# Nanobody mutations at the surface of a Streptomyces acyl carrier protein

The nanobody covered a patch of helices and adjoining loops on its target, an acyl carrier protein from Streptomyces. Nonpolar leucine, proline and valine side chains lay there beside a polar stretch containing an asparagine and an aspartate.

Target sequence: MSQDTTVRAAGTGDDASSGAIVTDVMVTITGLPPEVCARPTAALANDLGVDSLQLLEIVETLQGRLGIVVADEVTARVRSVADLQDAVARLMAPAS

Starting nanobody sequence: EVQLVESGGGLVQAGGSLRLSCVASGITIGDSPMAWYRQPPGNERDWVATIGRENTYYADSVKGRFTVSRDNAKNTLYLQMNSLEPEDTATYYCWDKDFRIWGQGTLVTVSS

Predicted starting complex, target first:
């Protein structure tokens, strides 16, 4: 199912909401503190101990909460918190 | 039995230093992400620092003053605390992500 590409005003609570949701999902699934889960440079596997099963759980939860579809090849390339944040931001953004 | 035991807490004057230890038994800590937290009197437990395989991460309030390290030969996580302030007064806990276990805590009191 394709995403609706409706353009929205940027820079409101909605931006904080999507980034906050990514952090909240990571905290819930990993048990790590929000300050680390929000840290862009944190390595998911090596520093946060997010294995492939936890990553899939994180991605599935984000898809349901945000109404997005994350392709398997995108998931396979995610290595850092920034990678995950960027992937979600691109999928939530209107077409470039 | 898997457990974490913190030690090294005590009373110290502002500006002083302490090193906390967290000795693990029943597990090997070398690969596990681990963290230090602290609970000030009457407050919620706050994150202090996290150590991963490659990098370490610090709360802004302690950055530059606290250093986390581990010694895998001794199965021990350390927290070196320098330039201590009264606001650092808390019970300090270590935590292991993989086993999701906490230590019992060690009290640090920083007097002015």
């Amino acid at each position: 199912m394709s995403q609706d590409t409706t353009v929205r005003a940027a820079g409101t609570g909605d931006d904080a909401s999507s980034g906050a949701i990514v952090t909240d999902v990571m905290v819930t699934i990993t048990g790590l503190p929000p300050e680390v889960c929000a840290r862009p440079t944190a390595a998911l596997a090596n520093d946060l101990g997010v294995d492939s099963l936890q990553l899939l759980e994180i991605v599935e939860t984000l898809q349901g909460r945000l109404g997005i579809v994350v392709a398997d090849e995108v998931t396979a390339r995610v290595r850092s918190v920034a990678d995950l944040q960027d992937a979600v931001a691109r999928l939530m953004a209107p077409a470039s | 039995e898997v457990q974490l035991v913190e030690s090294g807490g005590g009373l110290v004057q502002a500006g002083g230093s302490l090193r906390l230890s967290c000795v693990a038994s029943g597990i090997t800590i070398g690969d596990s992400p681990m963290a230090w937290y602290r609970q000030p009197p009457g407050n919620e437990r706050d994150w202090v620092a996290t150590i991963g395989r490659e990098n370490t991460y610090y709360a802004d309030s302690v950055k530059g003053r606290f250093t986390v390290s581990r010694d895998n030969a001794k199965n021990t996580l350390y927290l070196q605390m320098n330039s201590l302030e009264p606001e650092d007064t808390a019970t300090y806990y270590c935590w292991d992500k993989d086993f999701r276990i906490w230590g019992q805590g060690t009290l640090v009191t920083v007097s002015s």

Residues are numbered sequentially along each chain, without an antibody numbering scheme. Every structure and effect on binding described here was computed rather than measured.

At the start, the nanobody's CDR2 loop gathered around target Asn46 and Asp47, while CDR1 rested on target Asp47 to Gly49. CDR3 reached target Ile29 to Leu32, Leu48, Gly49 and Gln54, and framework Trp47 lay against target Pro33, Glu35 and Val36. Each mutant was made from and compared with the baseline, meaning the best design up to that point.

1. Thr50→Lys and Asn55→His were made together in the binder's CDR2. Thr50 had grazed target Pro33 and Val36, while Asn55 lay against target Asp47 and hydrogen-bonded to it through both backbone and side chain. The pair was predicted to be damaging and was dropped. No reliable binding pose emerged, and although either larger side chain may have crowded the interface, their effects could not be separated.

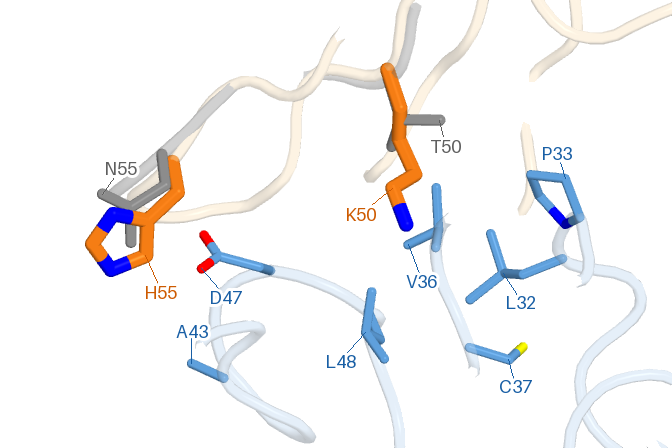
Thr50→Lys and Asn55→His are laid onto the baseline pose, with old side chains in gray, new ones in orange, and target residues including Pro33, Val36 and Asp47 in blue. The close-ups each come from a single predicted structure, whose polar contacts are dashed; the discussion ignores those that don't recur across predictions.

2. Ser32→Arg changed a CDR1 residue that had no lasting contact with the target. By the model, this mutant was more likely to bind, and it became the baseline. Arg32 made no steady contact either. Elsewhere, binder Asp60 gained a salt bridge to target Arg39, while packing was lost between binder Asn55 and target Asp47 and between binder Trp95 and target Gly31 and Leu32. Added positive charge may have suited this acidic target, but the contacts gave no clear explanation.

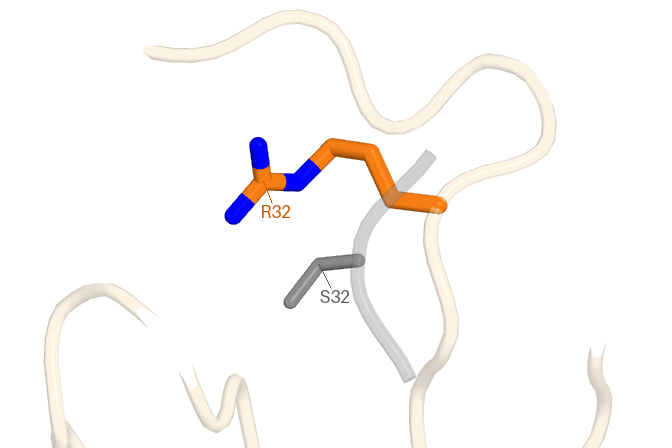
Ser32→Arg is shown with no target residue near enough to be drawn.

3. Thr50→Asp replaced a binder side chain that now lightly touched target Val36 and Asp47. It was predicted to diminish binding sharply, so Thr50 stayed. The model could not place the mutant with confidence, perhaps because a partly buried carboxylate would be repelled by target Asp47.

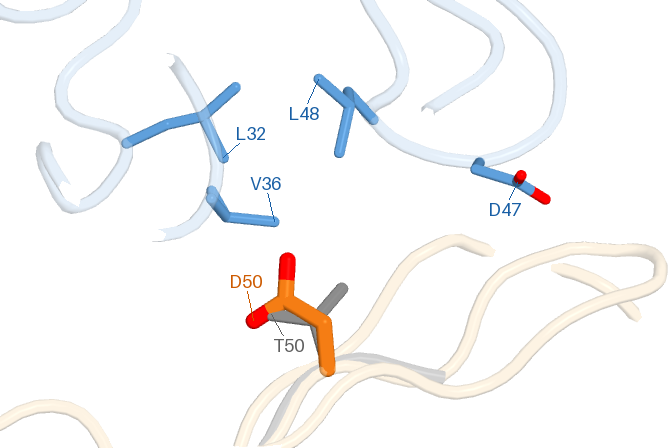
Thr50→Asp is overlaid on the baseline pose beside target Leu32, Val36, Asp47 and Leu48.

4. Asn55→Tyr altered a CDR2 residue whose backbone and side chain hydrogen-bonded to target Asp47. The mutant was far less likely to bind, by the model, and was discarded. It had no dependable pose. The aromatic ring was probably too large for a space that had held a short polar group.

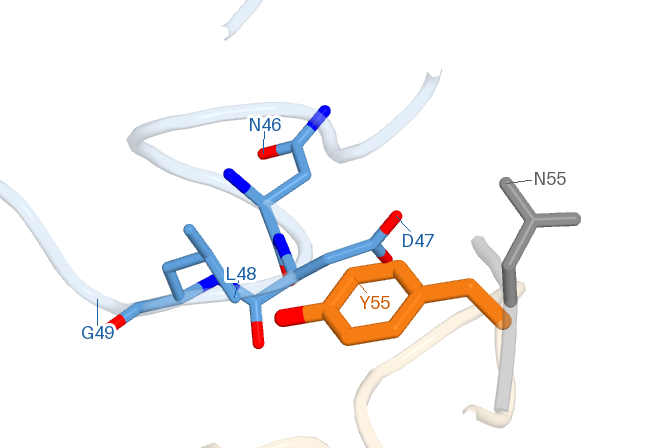
Asn55→Tyr is superposed on the baseline pose near target Asn46 to Gly49.

5. Pro33→Glu changed the binder's CDR1 proline, which rested on target Asp47, Leu48 and Gly49. This was predicted to be severely damaging and was not kept. No convincing complex formed in the model. A likely cause was the exchange of a compact nonpolar ring for a negative charge facing a leucine and an aspartate.

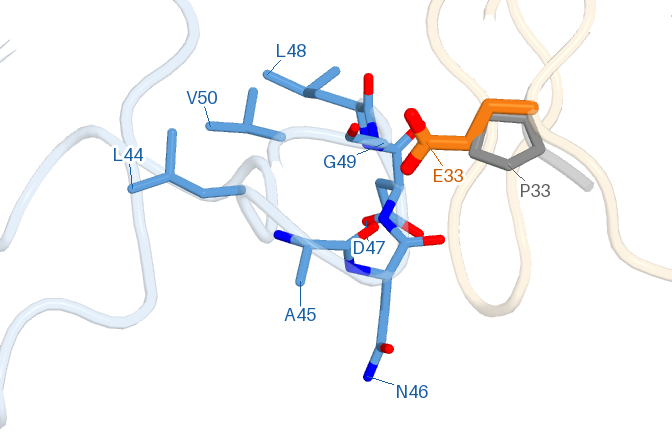
Binder Pro33→Glu is laid onto the baseline pose along target Leu44 to Val50.

6. Arg53→Gly removed a CDR2 side chain. Arg53 had leaned on and hydrogen-bonded to target Asn46, and its backbone bonded to target Asp47 and to the backbone of Asn46. Predicted binding was greatly diminished, and the baseline stood. The mutant's placement was uncertain. Glycine offers no side chain to pack and may have loosened the loop that presented those backbone bonds.

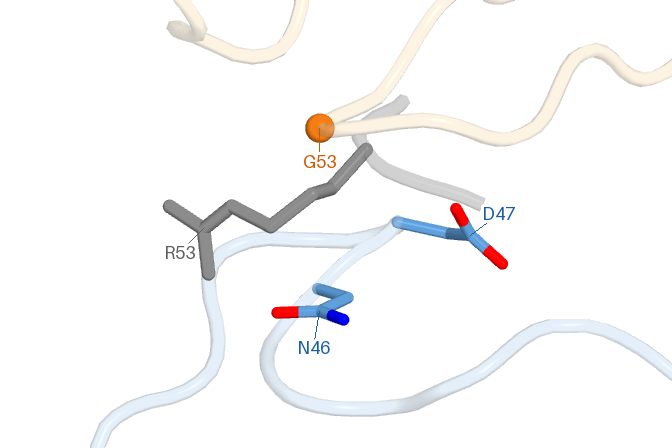
Arg53→Gly appears with target Asn46 and Asp47.

7. Tyr57→Arg replaced a CDR2 ring that lay against target Ala42 and Asp47 and hydrogen-bonded to the latter. The model rated the mutant much less likely to bind, and it was set aside. No trustworthy pose was found. Although arginine can pair with aspartate, it probably lost the ring's packing and may have been repelled by nearby target Arg39.

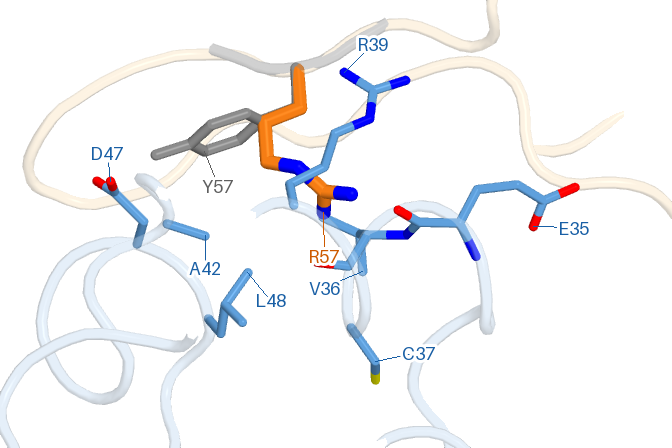
Tyr57→Arg is overlaid on the baseline pose among target residues including Val36, Arg39, Ala42 and Asp47.

8. Gly52→Ala added a methyl group where CDR2 only brushed target Asn46 and Asp47. The mutation was predicted to be highly damaging, and glycine was retained. The mutant could not be positioned reliably. Such a large effect from a small addition suggested either very little room or a backbone shape that favors glycine.

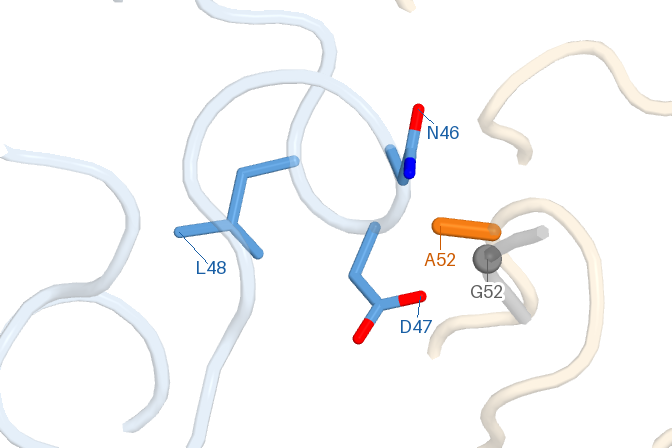
Gly52→Ala is set on the baseline pose next to target Asn46, Asp47 and Leu48.

9. Gly52→His put an imidazole ring at the same binder position, in place of glycine's slight contact with target Asn46 and Asp47. Binding was predicted to diminish steeply, and the mutant was dropped. Its pose was unresolved, consistent with a ring faring poorly where a methyl group had also done so.

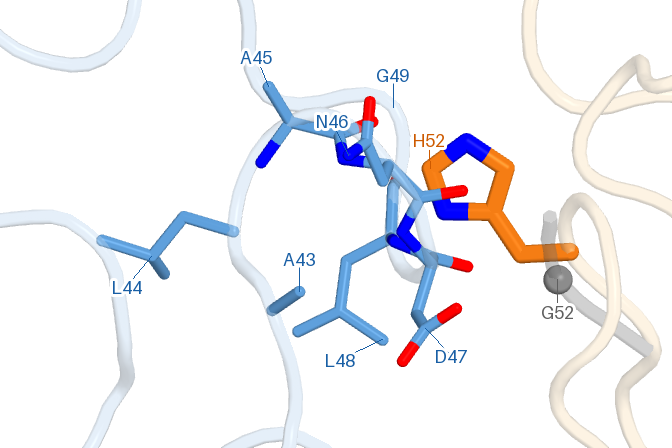
Gly52→His is superposed on the baseline pose beside target Ala43 to Gly49.

10. Glu54→Lys reversed a charge in CDR2. Glu54 had packed against and hydrogen-bonded to target Asn46, and its backbone bonded to target Asp47, whose negative charge lay close to its own. The reversal was predicted to be very damaging and was not carried forward. The model gave no settled complex. Any relief of repulsion was apparently outweighed, possibly by loss of the carboxylate's bond to target Asn46.

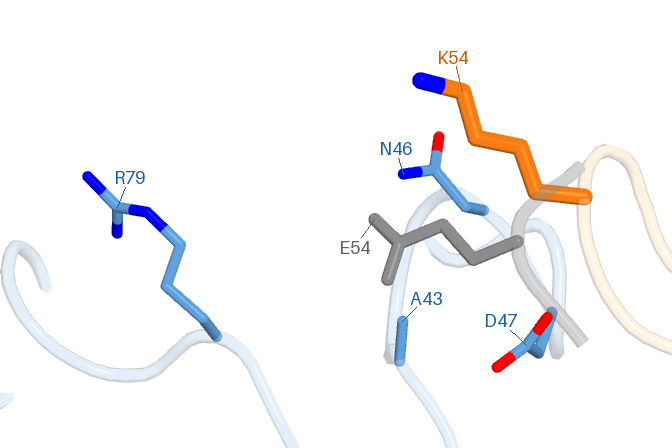
Glu54→Lys is shown with target Ala43, Asn46, Asp47 and Arg79.

11. Tyr57→Phe removed the hydroxyl from the binder ring that touched target Ala42 and hydrogen-bonded to target Asp47. This was predicted to be advantageous and gave a new baseline. Phe57 packed against target Arg39, Ala42 and Asp47. Binder Asn55 regained its packing on target Asp47 and bonded to the backbone of target Thr41, while binder Asp60 lost its salt bridge to target Arg39. The ring thus seemed to be the useful part, perhaps settling better without the hydroxyl.

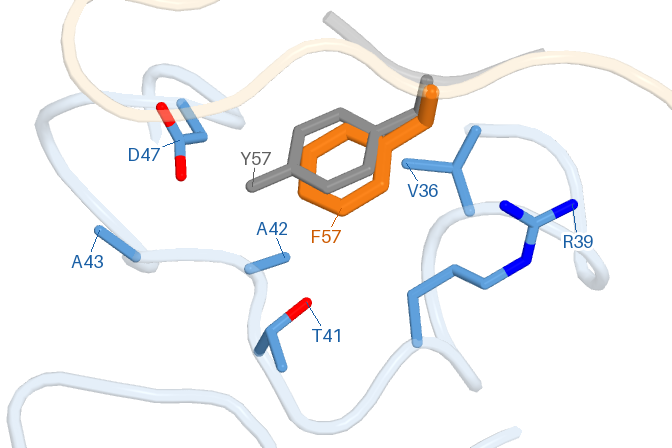
Tyr57→Phe appears among target residues including Arg39, Thr41, Ala42 and Asp47.

12. Pro33→Val exchanged the CDR1 proline, then resting on target Asp47 and Leu48, for a branched side chain. It was predicted to boost binding and joined the baseline. Val33 kept those contacts and also reached target Leu32. Binder Phe57 gained packing on target Val36, as did binder Lys97 on target Thr30 and Leu48. A small hydrophobic group plausibly fitted these leucines well.

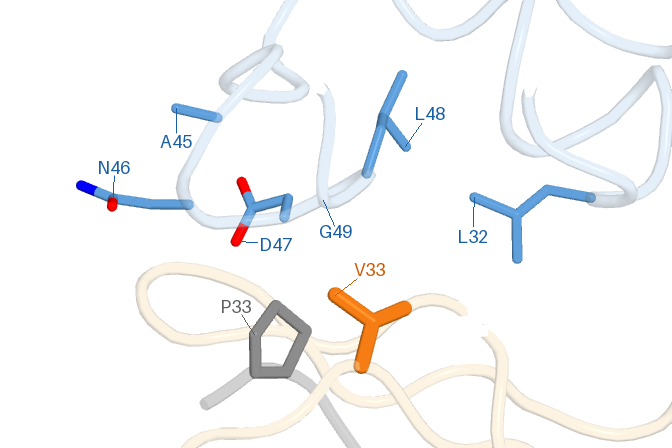
Binder Pro33→Val is shown with target Leu32 and Ala45 to Gly49.

13. Arg53→Gln in CDR2 was combined with Asp98→Arg in CDR3. Arg53 had lain against target Asn46 and bonded through its backbone to Asn46 and Asp47, whereas Asp98 had no persistent target contact. The double mutant was more likely to bind, by the model, and became the baseline. Gln53 preserved the arginine's contacts, Arg98 made no steady ones, and binder Lys97 lost packing on target Leu48 and Gly49. Position 53 evidently did not need a positive charge, but the contacts did not explain the gain, and neither mutation could be credited alone.

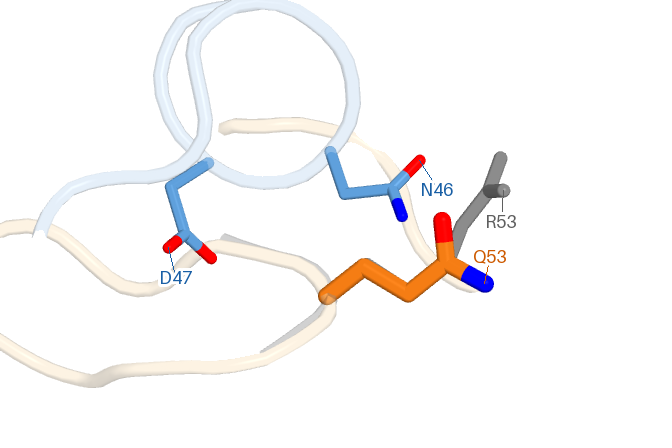
Arg53→Gln is drawn beside target Asn46 and Asp47.

14. Gly52→Asn introduced an amide where the binder's glycine skimmed target Asn46 and Asp47. The predicted effect was strongly damaging, leaving the baseline unchanged. No credible pose resulted. Asparagine can often adopt glycine-like backbone angles, so this tentatively pointed to a lack of space.

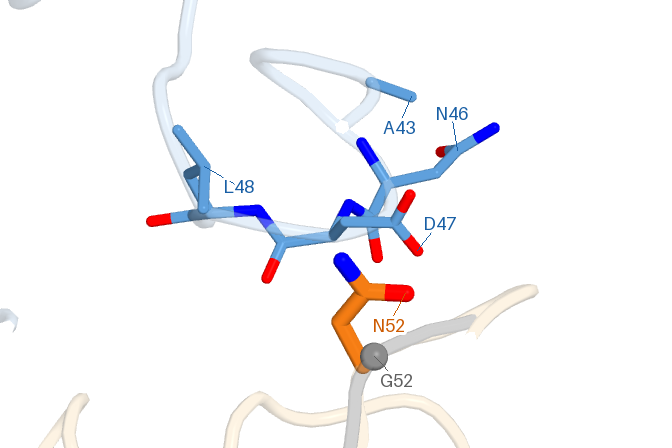
Gly52→Asn is laid onto the baseline pose near target Ala43, Asn46, Asp47 and Leu48.

15. Gly52→Thr placed a branched, hydroxyl-bearing side chain at the binder's glancing contact with target Asn46 and Asp47. By the model, this mutant was far less likely to bind, and it was rejected. Thr52 packed against and hydrogen-bonded to target Asp47. However, binder Val33 lost its packing on target Asp47 and Leu48, and the backbone of binder Gln53 lost its bond to Asp47. The new side chain seemed to make its contacts by displacing its neighbors.

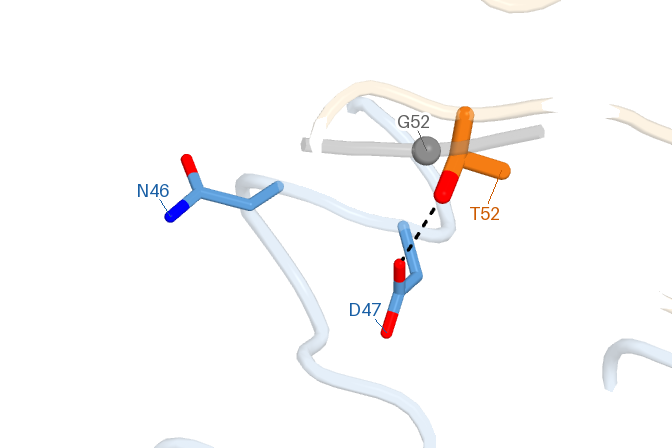
Gly52→Thr is shown next to target Asn46 and Asp47.

16. Glu54→Asp shortened the binder's acidic side chain that touched and hydrogen-bonded to target Asn46, close to target Asp47. It was predicted to be tolerated, with about the same binding, and the baseline kept Glu54. Asp54 reproduced the glutamate's contacts, though binder Asn55 lost its bond to the backbone of target Thr41. Set beside the lysine result, this suggested that the carboxylate mattered more than its reach.

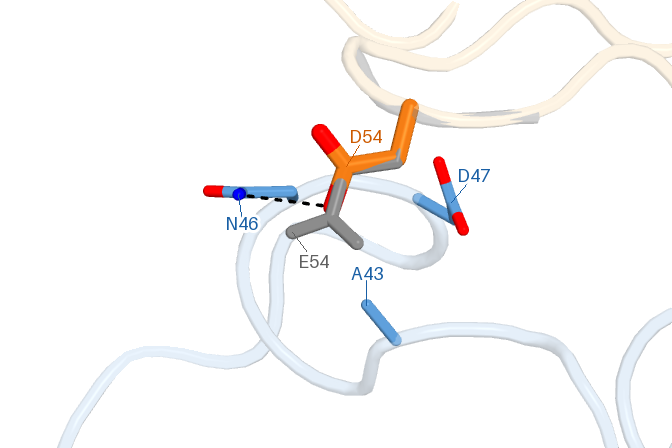
Glu54→Asp appears with target Ala43, Asn46 and Asp47.

17. Gly52→Tyr brought a phenol ring to the CDR2 position that lightly met target Asn46 and Asp47. The model predicted greatly diminished binding, so glycine stayed. The mutant had no well-defined pose, presumably because of the same crowding inferred for smaller side chains.

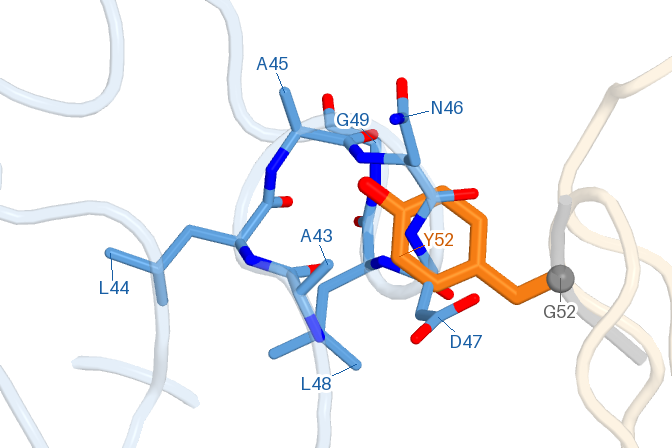
Gly52→Tyr is overlaid on the baseline pose along target Ala43 to Gly49.

18. Val33→Tyr enlarged the CDR1 residue that, in this baseline, contacted target Asp47 and Leu48. It was predicted to be heavily damaging and was not adopted. Tyr33 lay on target Leu32 and Leu48 and formed a backbone-to-backbone hydrogen bond with target Asp47. Meanwhile, binder Phe57 lost its packing on target Val36, binder Lys97 its packing on target Thr30, and binder Arg100 its bond to the backbone of target Ile29. The bulky ring may have shifted the nanobody enough to disturb both other loops.

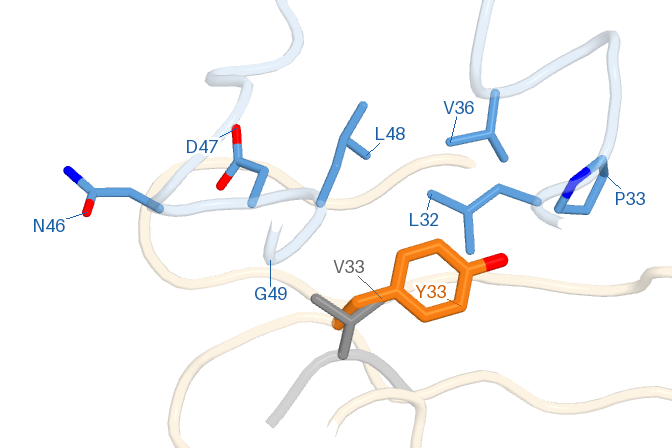
Binder Val33→Tyr is shown with target residues including Leu32, Val36, Asp47 and Leu48.

19. Asn55→Asp put a charge on the CDR2 residue that packed against target Asp47 and hydrogen-bonded to it and to the backbone of target Thr41. The mutant was about as likely to bind as the baseline, by the model, and Asn55 was retained. Asp55 kept only the backbone bond to target Asp47, and binder Tyr58 lost its backbone bond to target Arg39. The contacts did not explain why these losses cost so little, but the histidine and tyrosine mutants hinted that small size mattered more here than side-chain bonding.

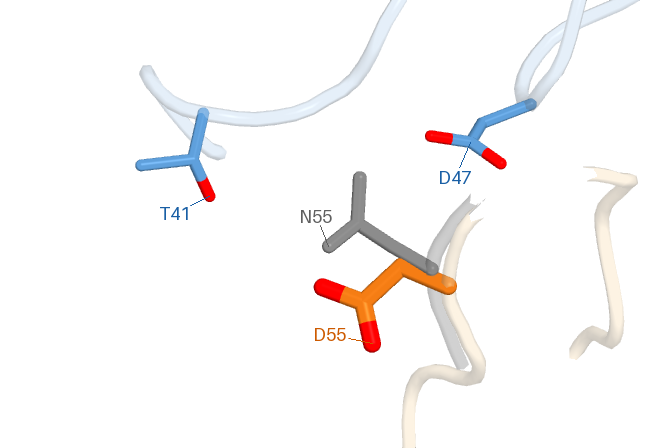
Asn55→Asp is drawn with target Thr41 and Asp47.

The best design overall was mutant 13, carrying Ser32→Arg, Pro33→Val, Arg53→Gln, Tyr57→Phe and Asp98→Arg. It was predicted to be far more likely to bind than the starting nanobody, and its interface was modelled with confidence.

Final nanobody sequence: EVQLVESGGGLVQAGGSLRLSCVASGITIGDRVMAWYRQPPGNERDWVATIGQENTFYADSVKGRFTVSRDNAKNTLYLQMNSLEPEDTATYYCWDKRFRIWGQGTLVTVSS

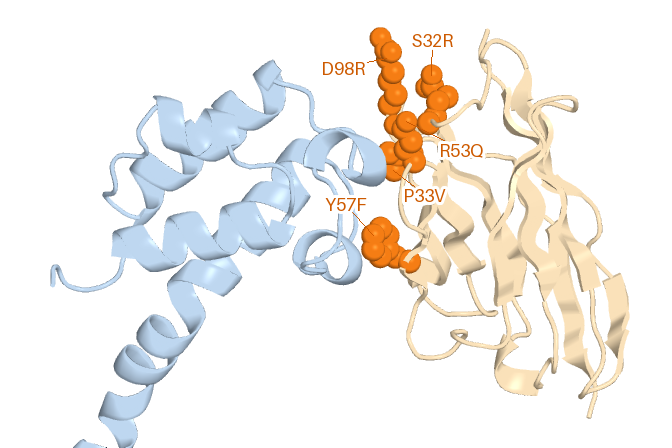
The whole final complex is shown with the target in pale blue, the binder in pale orange, and side chains that differ from the start as orange spheres.

The predictions favored a binder whose CDR2 fitted closely around target Asn46 and Asp47, with much of the hydrogen bonding supplied by its backbone. That meant glycine at binder position 52, glutamine or arginine at 53, an acidic residue at 54, and a short asparagine or aspartate at 55. Nonpolar packing flanked this loop, best provided by valine at 33 against target Leu48 and phenylalanine at 57 against target Val36, Arg39 and Ala42. Binder Trp47, Tyr58, Trp95, Lys97 and Arg100 completed the interface but were never varied. Arginine was favored at 32 without a steady contact, and was accepted at 98 as part of a pair.

The predictions disfavored every side chain tried at binder position 52, tyrosine's bulk at 33 or 55, an acid at 33 or 50, a positive charge at 54 or 57, and glycine at 53. They also favored preserving the fit of neighboring residues over adding a hydrogen bond at its expense.